Binder mutations against a bacterial rhodanese domain-containing protein

Target, a rhodanese domain-containing protein: MNKGASPVIGEVNPSDAWKILSEDADARLIDVRTSAEWGFVGVPDLTGLGHSLVCVEWAGFPGMSKNARFAAEVEEALAGHIPSKFLFLCRSGARSLSAAALVLDHFAQKGIEVECLNVAEGFEGDLDGQKHRGTTNGWKSRGLAWRQS

Starting binder: SEEEKEREENIKKLKEFFKETIIALRKFYSDEEIEKMVEDNLSNPKYAKSGGDDPTPKGFLEYAISLAVNRFLQLGFTKEEIKKLREEILQ

Every structure and outcome here is a computed prediction rather than a laboratory measurement.

1. Is E6P/L14M/R71Q predicted to be deleterious to binding? Result: Yes, strongly, so the starting binder remains the parent. In the binder's helix 3, R71 lies against target F40 and Q148 and hydrogen-bonds to the S149 backbone, whereas glutamine keeps only F40. In helix 1, M14 still meets target F40, and P6 loses a faint contact with target S149. Arginine's reach may matter, though its effect is not isolated.

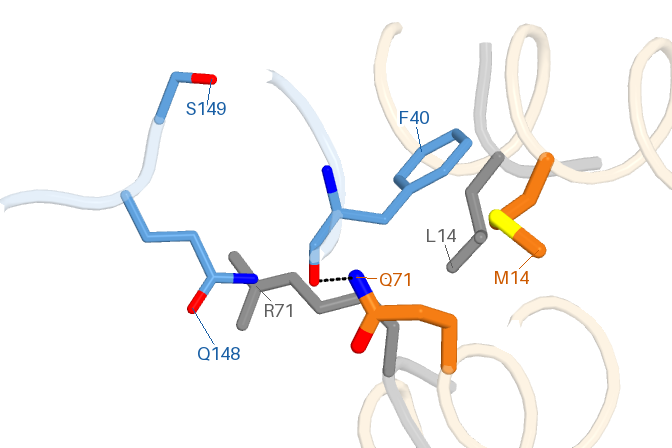
R71Q and L14M near target F40, Q148 and S149, with old side chains gray, new ones orange and target residues blue. Dashes in these pictures mark polar contacts in a single prediction; a bond that most other predictions lack is treated as absent in the text.

2. Does G51K/P57I push the predicted affinity up or down? Result: Down, and the parent stays. Binder loop position 51 has no lasting target contact as either residue, and I57 rests on target G63 just as proline does. The contacts do not explain the decline.

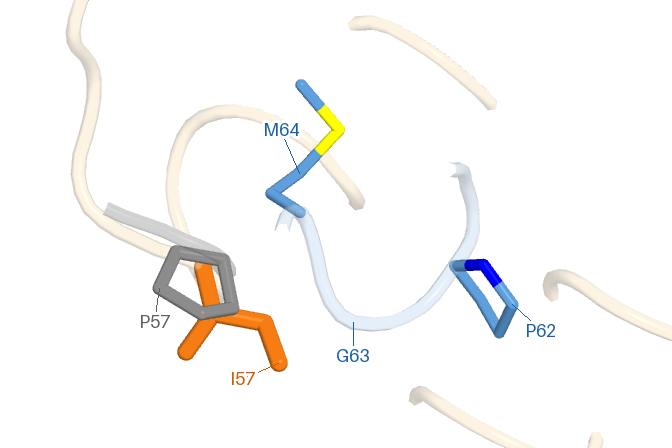
P57I beside target P62, G63 and M64.

3. Does N10L/P57A/L67I weaken or strengthen the modelled association? Result: It strengthens it, and this design becomes the parent. Binder L10 settles against target F40, which asparagine only grazes. I67 adds target F40 to its V41 contact, and A57 stays on target G63. Binder K13 also reaches F40, and Q74 gains a hydrogen bond to target Q148. Fuller burial of the F40 ring is a plausible shared benefit.

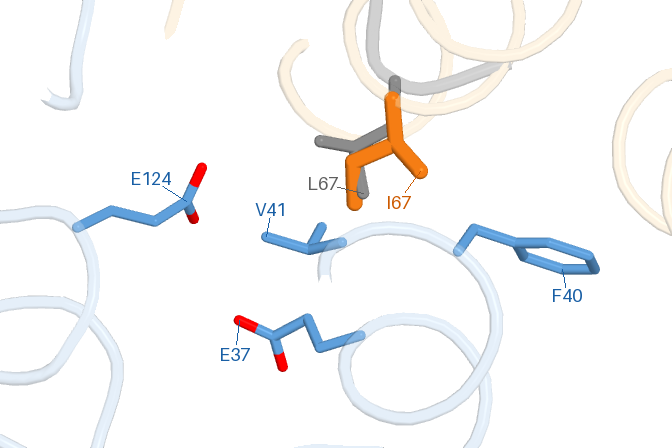
L67I among target E37, F40, V41 and E124.

4. Is P45A expected to harm binding? Result: Yes, severely, and proline is retained. In the parent, the backbone of binder P45 hydrogen-bonds to target H132. The variant cannot be placed reliably on the target, so its contacts are unknown. Proline restricts backbone motion and may hold this loop in a shape that fits.

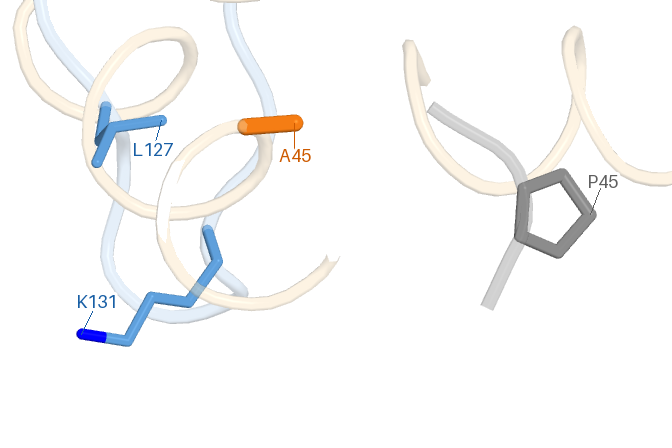
P45A overlaid on the parent's pose, near target L127 and K131.

5. Does P55I/I67L move the computed affinity up or down? Result: Neither, it seems, and the parent is kept. Binder loop position 55 only skims the target with either side chain, while L67 keeps target V41 but loses F40. Binder D54 gains target R91 as Y47 and A48 lose their contacts with target K131. These changes may be minor or may offset one another.

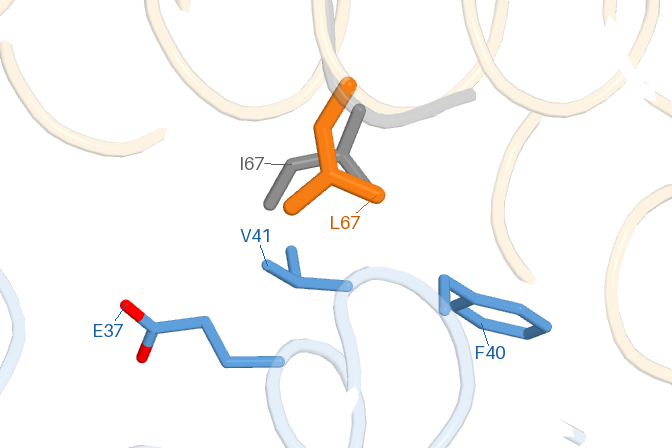
I67L beside target E37, F40 and V41.

6. Does L14F/F60L/I67L weaken or strengthen predicted binding? Result: It weakens it greatly and is not carried forward. In helix 3, binder F60 fits among target T34, E37, F61 and M64, but leucine meets only M64 and R95. The bulkier F14 adds target G39, while binder L10 and K13 lose F40 and N44 loses its hydrogen bond to target H132. L67 still touches target F40 and V41. Losing the ring at 60 and crowding near F40 could each outweigh the gains, which include a salt bridge from binder D53 to target R91.

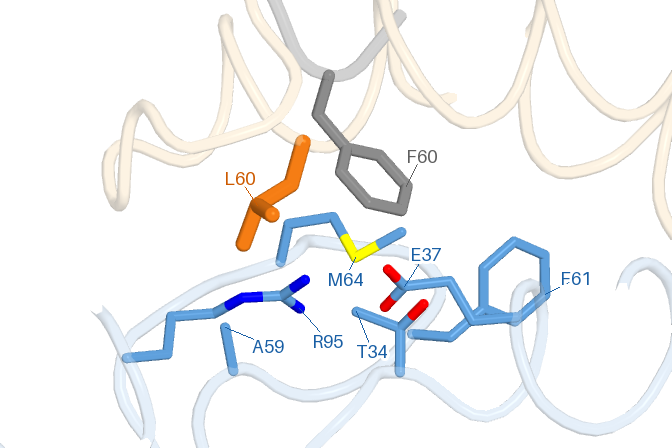
F60L among target T34, E37, F61, M64 and R95.

7. Is K46G deleterious to modelled binding? Result: No, it is advantageous, and G46 joins the parent. In the binder's loop, lysine leans on target H132, whereas glycine only brushes K131 and H132. Binder D53 gains a contact with target A94. Glycine may let the loop settle more comfortably, or removing a positive charge may suit the target's basic K131 to R133 stretch.

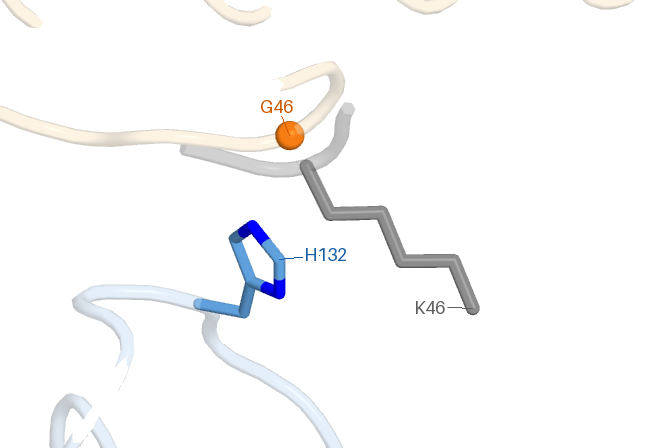
K46G next to target H132.

8. Does Y63R send the expected affinity up or down? Result: Far down, so tyrosine stays. Binder Y63, in helix 3, hydrogen-bonds to target E37 and E124 and lies against R91. Arginine forms salt bridges with both glutamates but brings its charge close to target R91, R95 and R133. Binder K13 also loses target F40. Repulsion and the missing ring probably cost more than the salt bridges return.

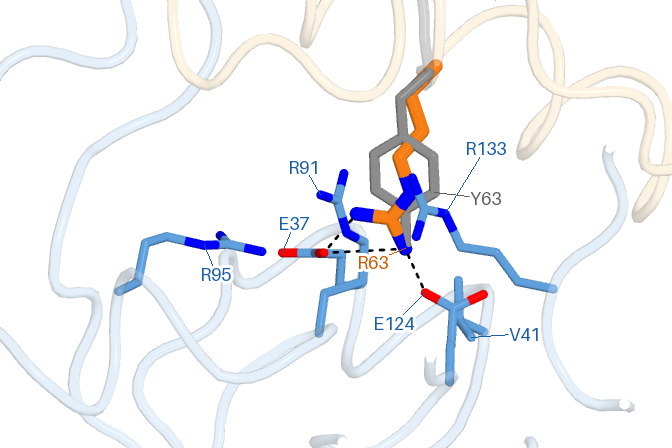
Y63R among target E37, R91, R95, E124 and R133.

9. Does A48W/G51I weaken or strengthen the computed association? Result: It weakens it, leaving the parent unchanged. In the binder's loop, W48 preserves the backbone hydrogen bond to target K131 and adds contacts with H132 and R133. I51 loses glycine's light touch on target L127 and R133. Design 2 also replaces G51 and declines, hinting that the loop prefers glycine there, though neither design isolates it.

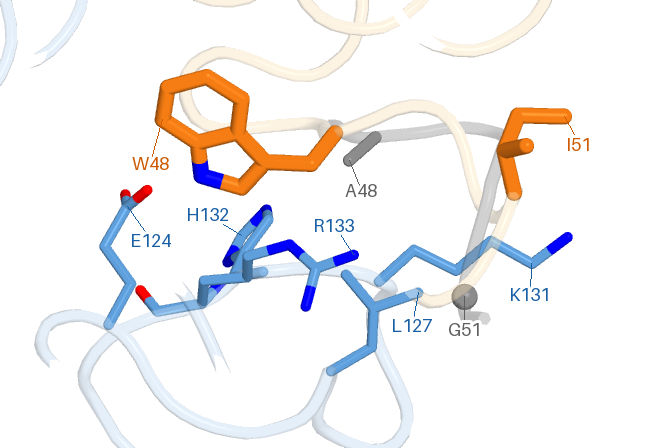
A48W and G51I near target L127, K131, H132 and R133.

10. Is L10Q/F17M/N44Y predicted to impair binding? Result: Yes, greatly, and none of the mutations is kept. The polar Q10 gives up leucine's close contact with target F40, and Y44 in the loop loses asparagine's hydrogen bond to target H132. M17 in helix 1 retains target A36, F40 and F61, while binder Q74 loses its bond to target Q148. The changes at 10 and 44 are plausible causes, but M17 cannot be cleared.

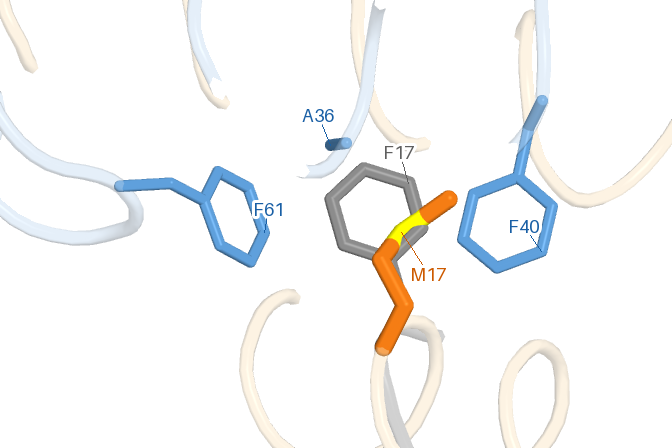
F17M beside target A36, F40 and F61.

11. Does A48Y/F60Y push the modelled affinity up or down? Result: Up, making this design the parent. Binder Y60 keeps phenylalanine's contacts and adds hydrogen bonds to target T34 and E37. Y48 keeps the backbone bond to target K131 and now lies against R133. A hydroxyl suits the polar edge of the site around 60, and aromatic rings pair well with arginine, so either mutation or both may help.

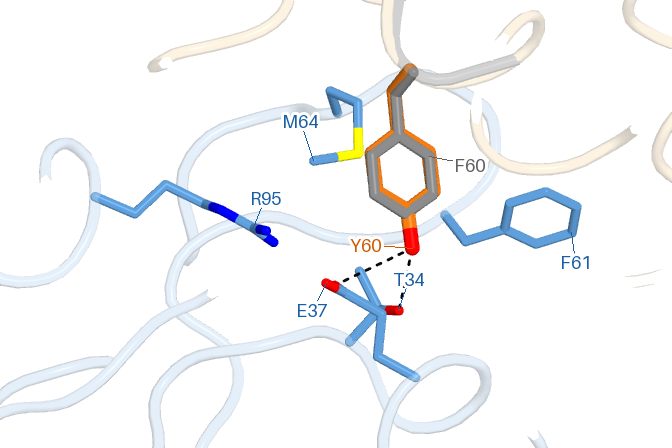
F60Y among target T34, E37, F61 and M64.

12. Does G46K/A57P/Y60F weaken or strengthen the predicted association? Result: It weakens it, and the parent stands. Each mutation restores a starting residue. Binder F60 lacks the hydrogen bonds to target T34 and E37, while P57 still meets target G63. K46 finds no steady partner, and binder N44 and P45 lose bonds to target Q130 and H132, respectively. Both the missing hydroxyl and a disturbed loop may contribute.

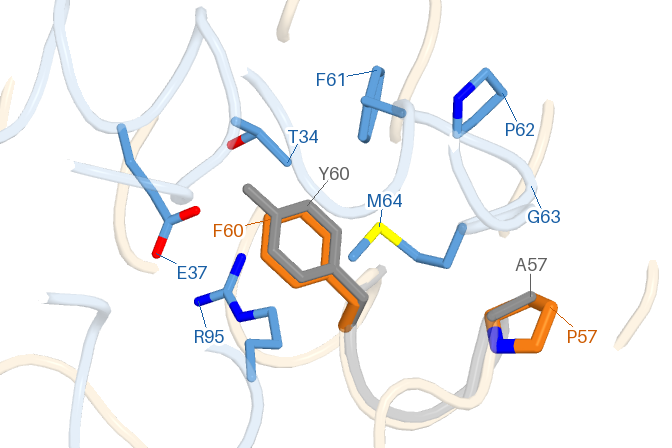
Y60F and A57P near target T34, E37, F61 and G63.

13. Is G46E/A57P/Y60F deleterious to computed binding? Result: Yes, so it is set aside. Binder E46 contacts target H132 and P57 keeps target G63, but the hydroxyl bonds at 60 again disappear. Binder N44 and S50 lose bonds to target Q130 and R133, respectively. With either charge at 46, this combination falls short of the parent.

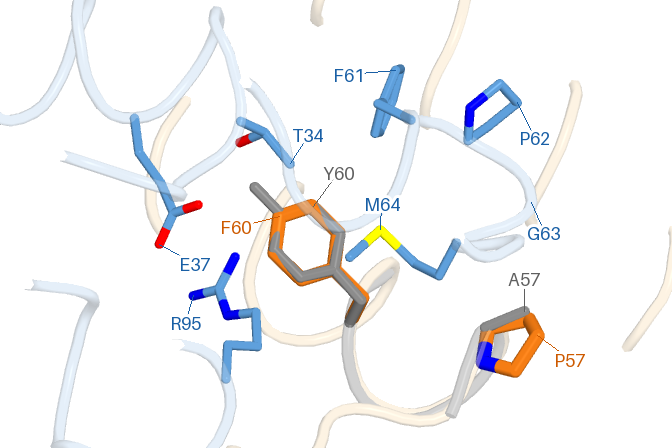
Y60F and A57P with target T34, E37, G63 and M64.

14. Does Y60V move the predicted affinity up or down? Result: Sharply down, and Y60 remains. Valine touches target F61 and M64 but loses all contact with T34 and E37. Binder E20, S50 and A57 also lose contacts, although Y48 and A64 gain some. This single mutation suggests that a small hydrophobic side chain cannot span the site as a ring does.

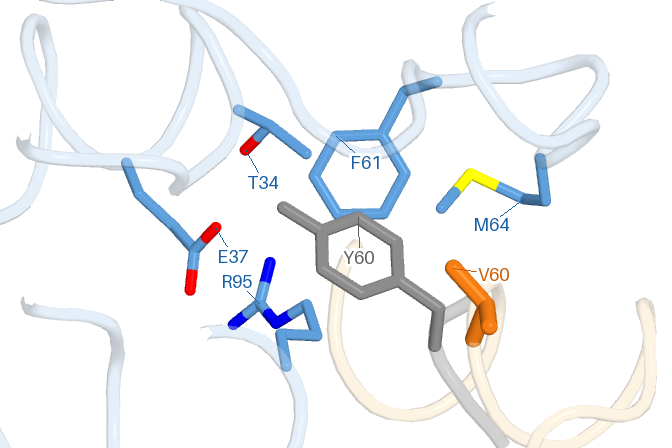
Y60V among target T34, E37, F61 and M64.

15. Does L10D/G46S weaken or strengthen the expected association? Result: It weakens it, and the parent is retained. Binder L10 rests against target F40 and S149, which aspartate hardly reaches. S46 meets target H132, but binder N44 loses its bond to the target's Q130 backbone. A carboxylate is probably poor cover for F40, though losing the loop glycine may also matter.

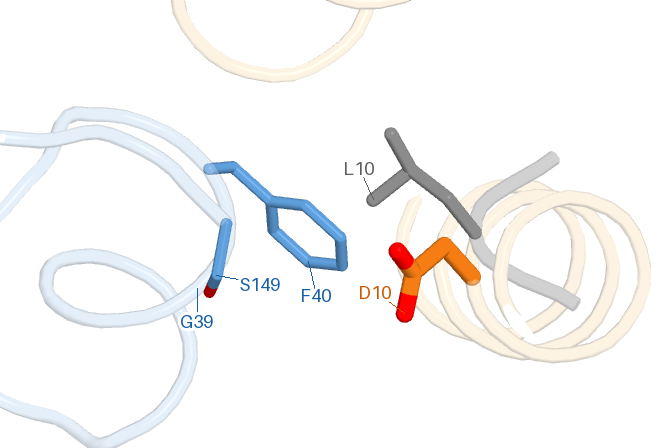
L10D near target G39, F40 and S149.

16. Is K13M predicted to be deleterious? Result: No, it is roughly neutral, and the parent keeps lysine. Both side chains reach from helix 1 to target F40, suggesting that the nonpolar stem matters more than the charge. Elsewhere, binder P55 gains target R95 and S50 loses its bond to target R133.

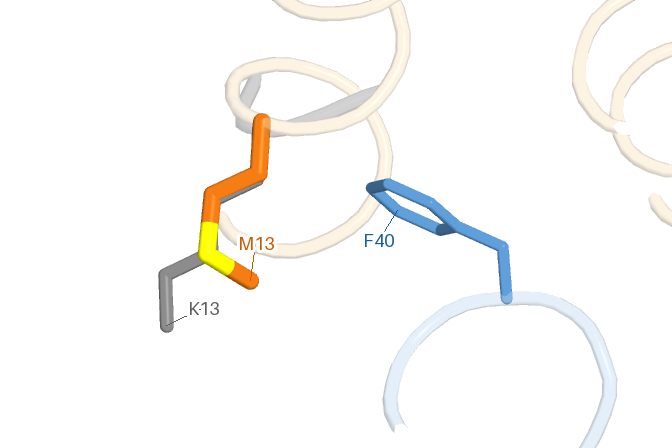
K13M beside target F40.

17. Does E20D push the computed affinity up or down? Result: Apparently neither, so the parent stays. The shorter acid in helix 1 still reaches target F61. Binder D53 loses a hydrogen bond to target S92 at no evident cost.

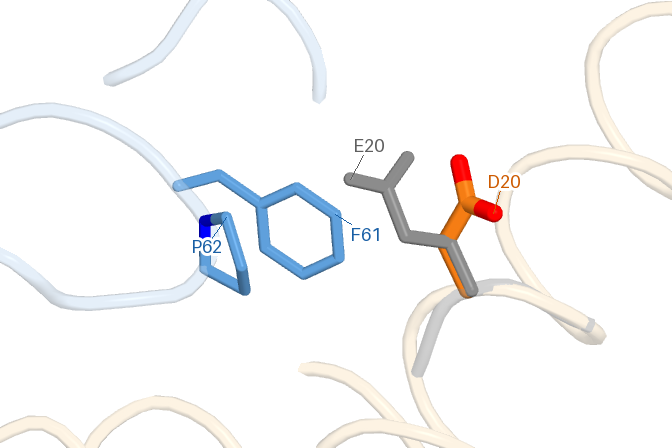
E20D beside target F61 and P62.

The best variant is design 11, which carries N10L/K46G/A48Y/P57A/F60Y/L67I and is predicted to bind far better than the starting binder, with a confidently modelled interface.

Its sequence: SEEEKEREELIKKLKEFFKETIIALRKFYSDEEIEKMVEDNLSNPGYYKSGGDDPTAKGYLEYAISIAVNRFLQLGFTKEEIKKLREEILQ

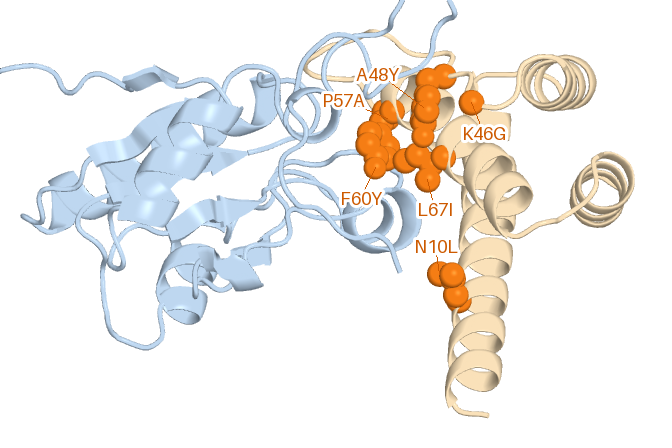
The final complex, with the target pale blue, the binder pale orange and side chains that differ from the start as orange spheres.

What does this target want from a binder? The predictions favor tyrosines at binder positions 60 and 63, combining ring contacts with hydrogen bonds to target T34, E37 and E124. They also favor nonpolar cover for target F40, supplied by binder L10, L14, F17 and I67, with the long R71 reaching on to target Q148 and S149. In the binder's loop, P45 and G46 have the clearest support. N44, Y48 and G51 belong to the favored loop along target Q130 to R133, but like those residues around F40, they are tested only in combinations.

Methionine at binder position 13 and aspartate at 20 appear tolerable. The predictions argue against aliphatic residues at 60, arginine at 63 and alanine at 45, and less certainly against polar residues at 10, glutamine at 71 and large side chains at 51.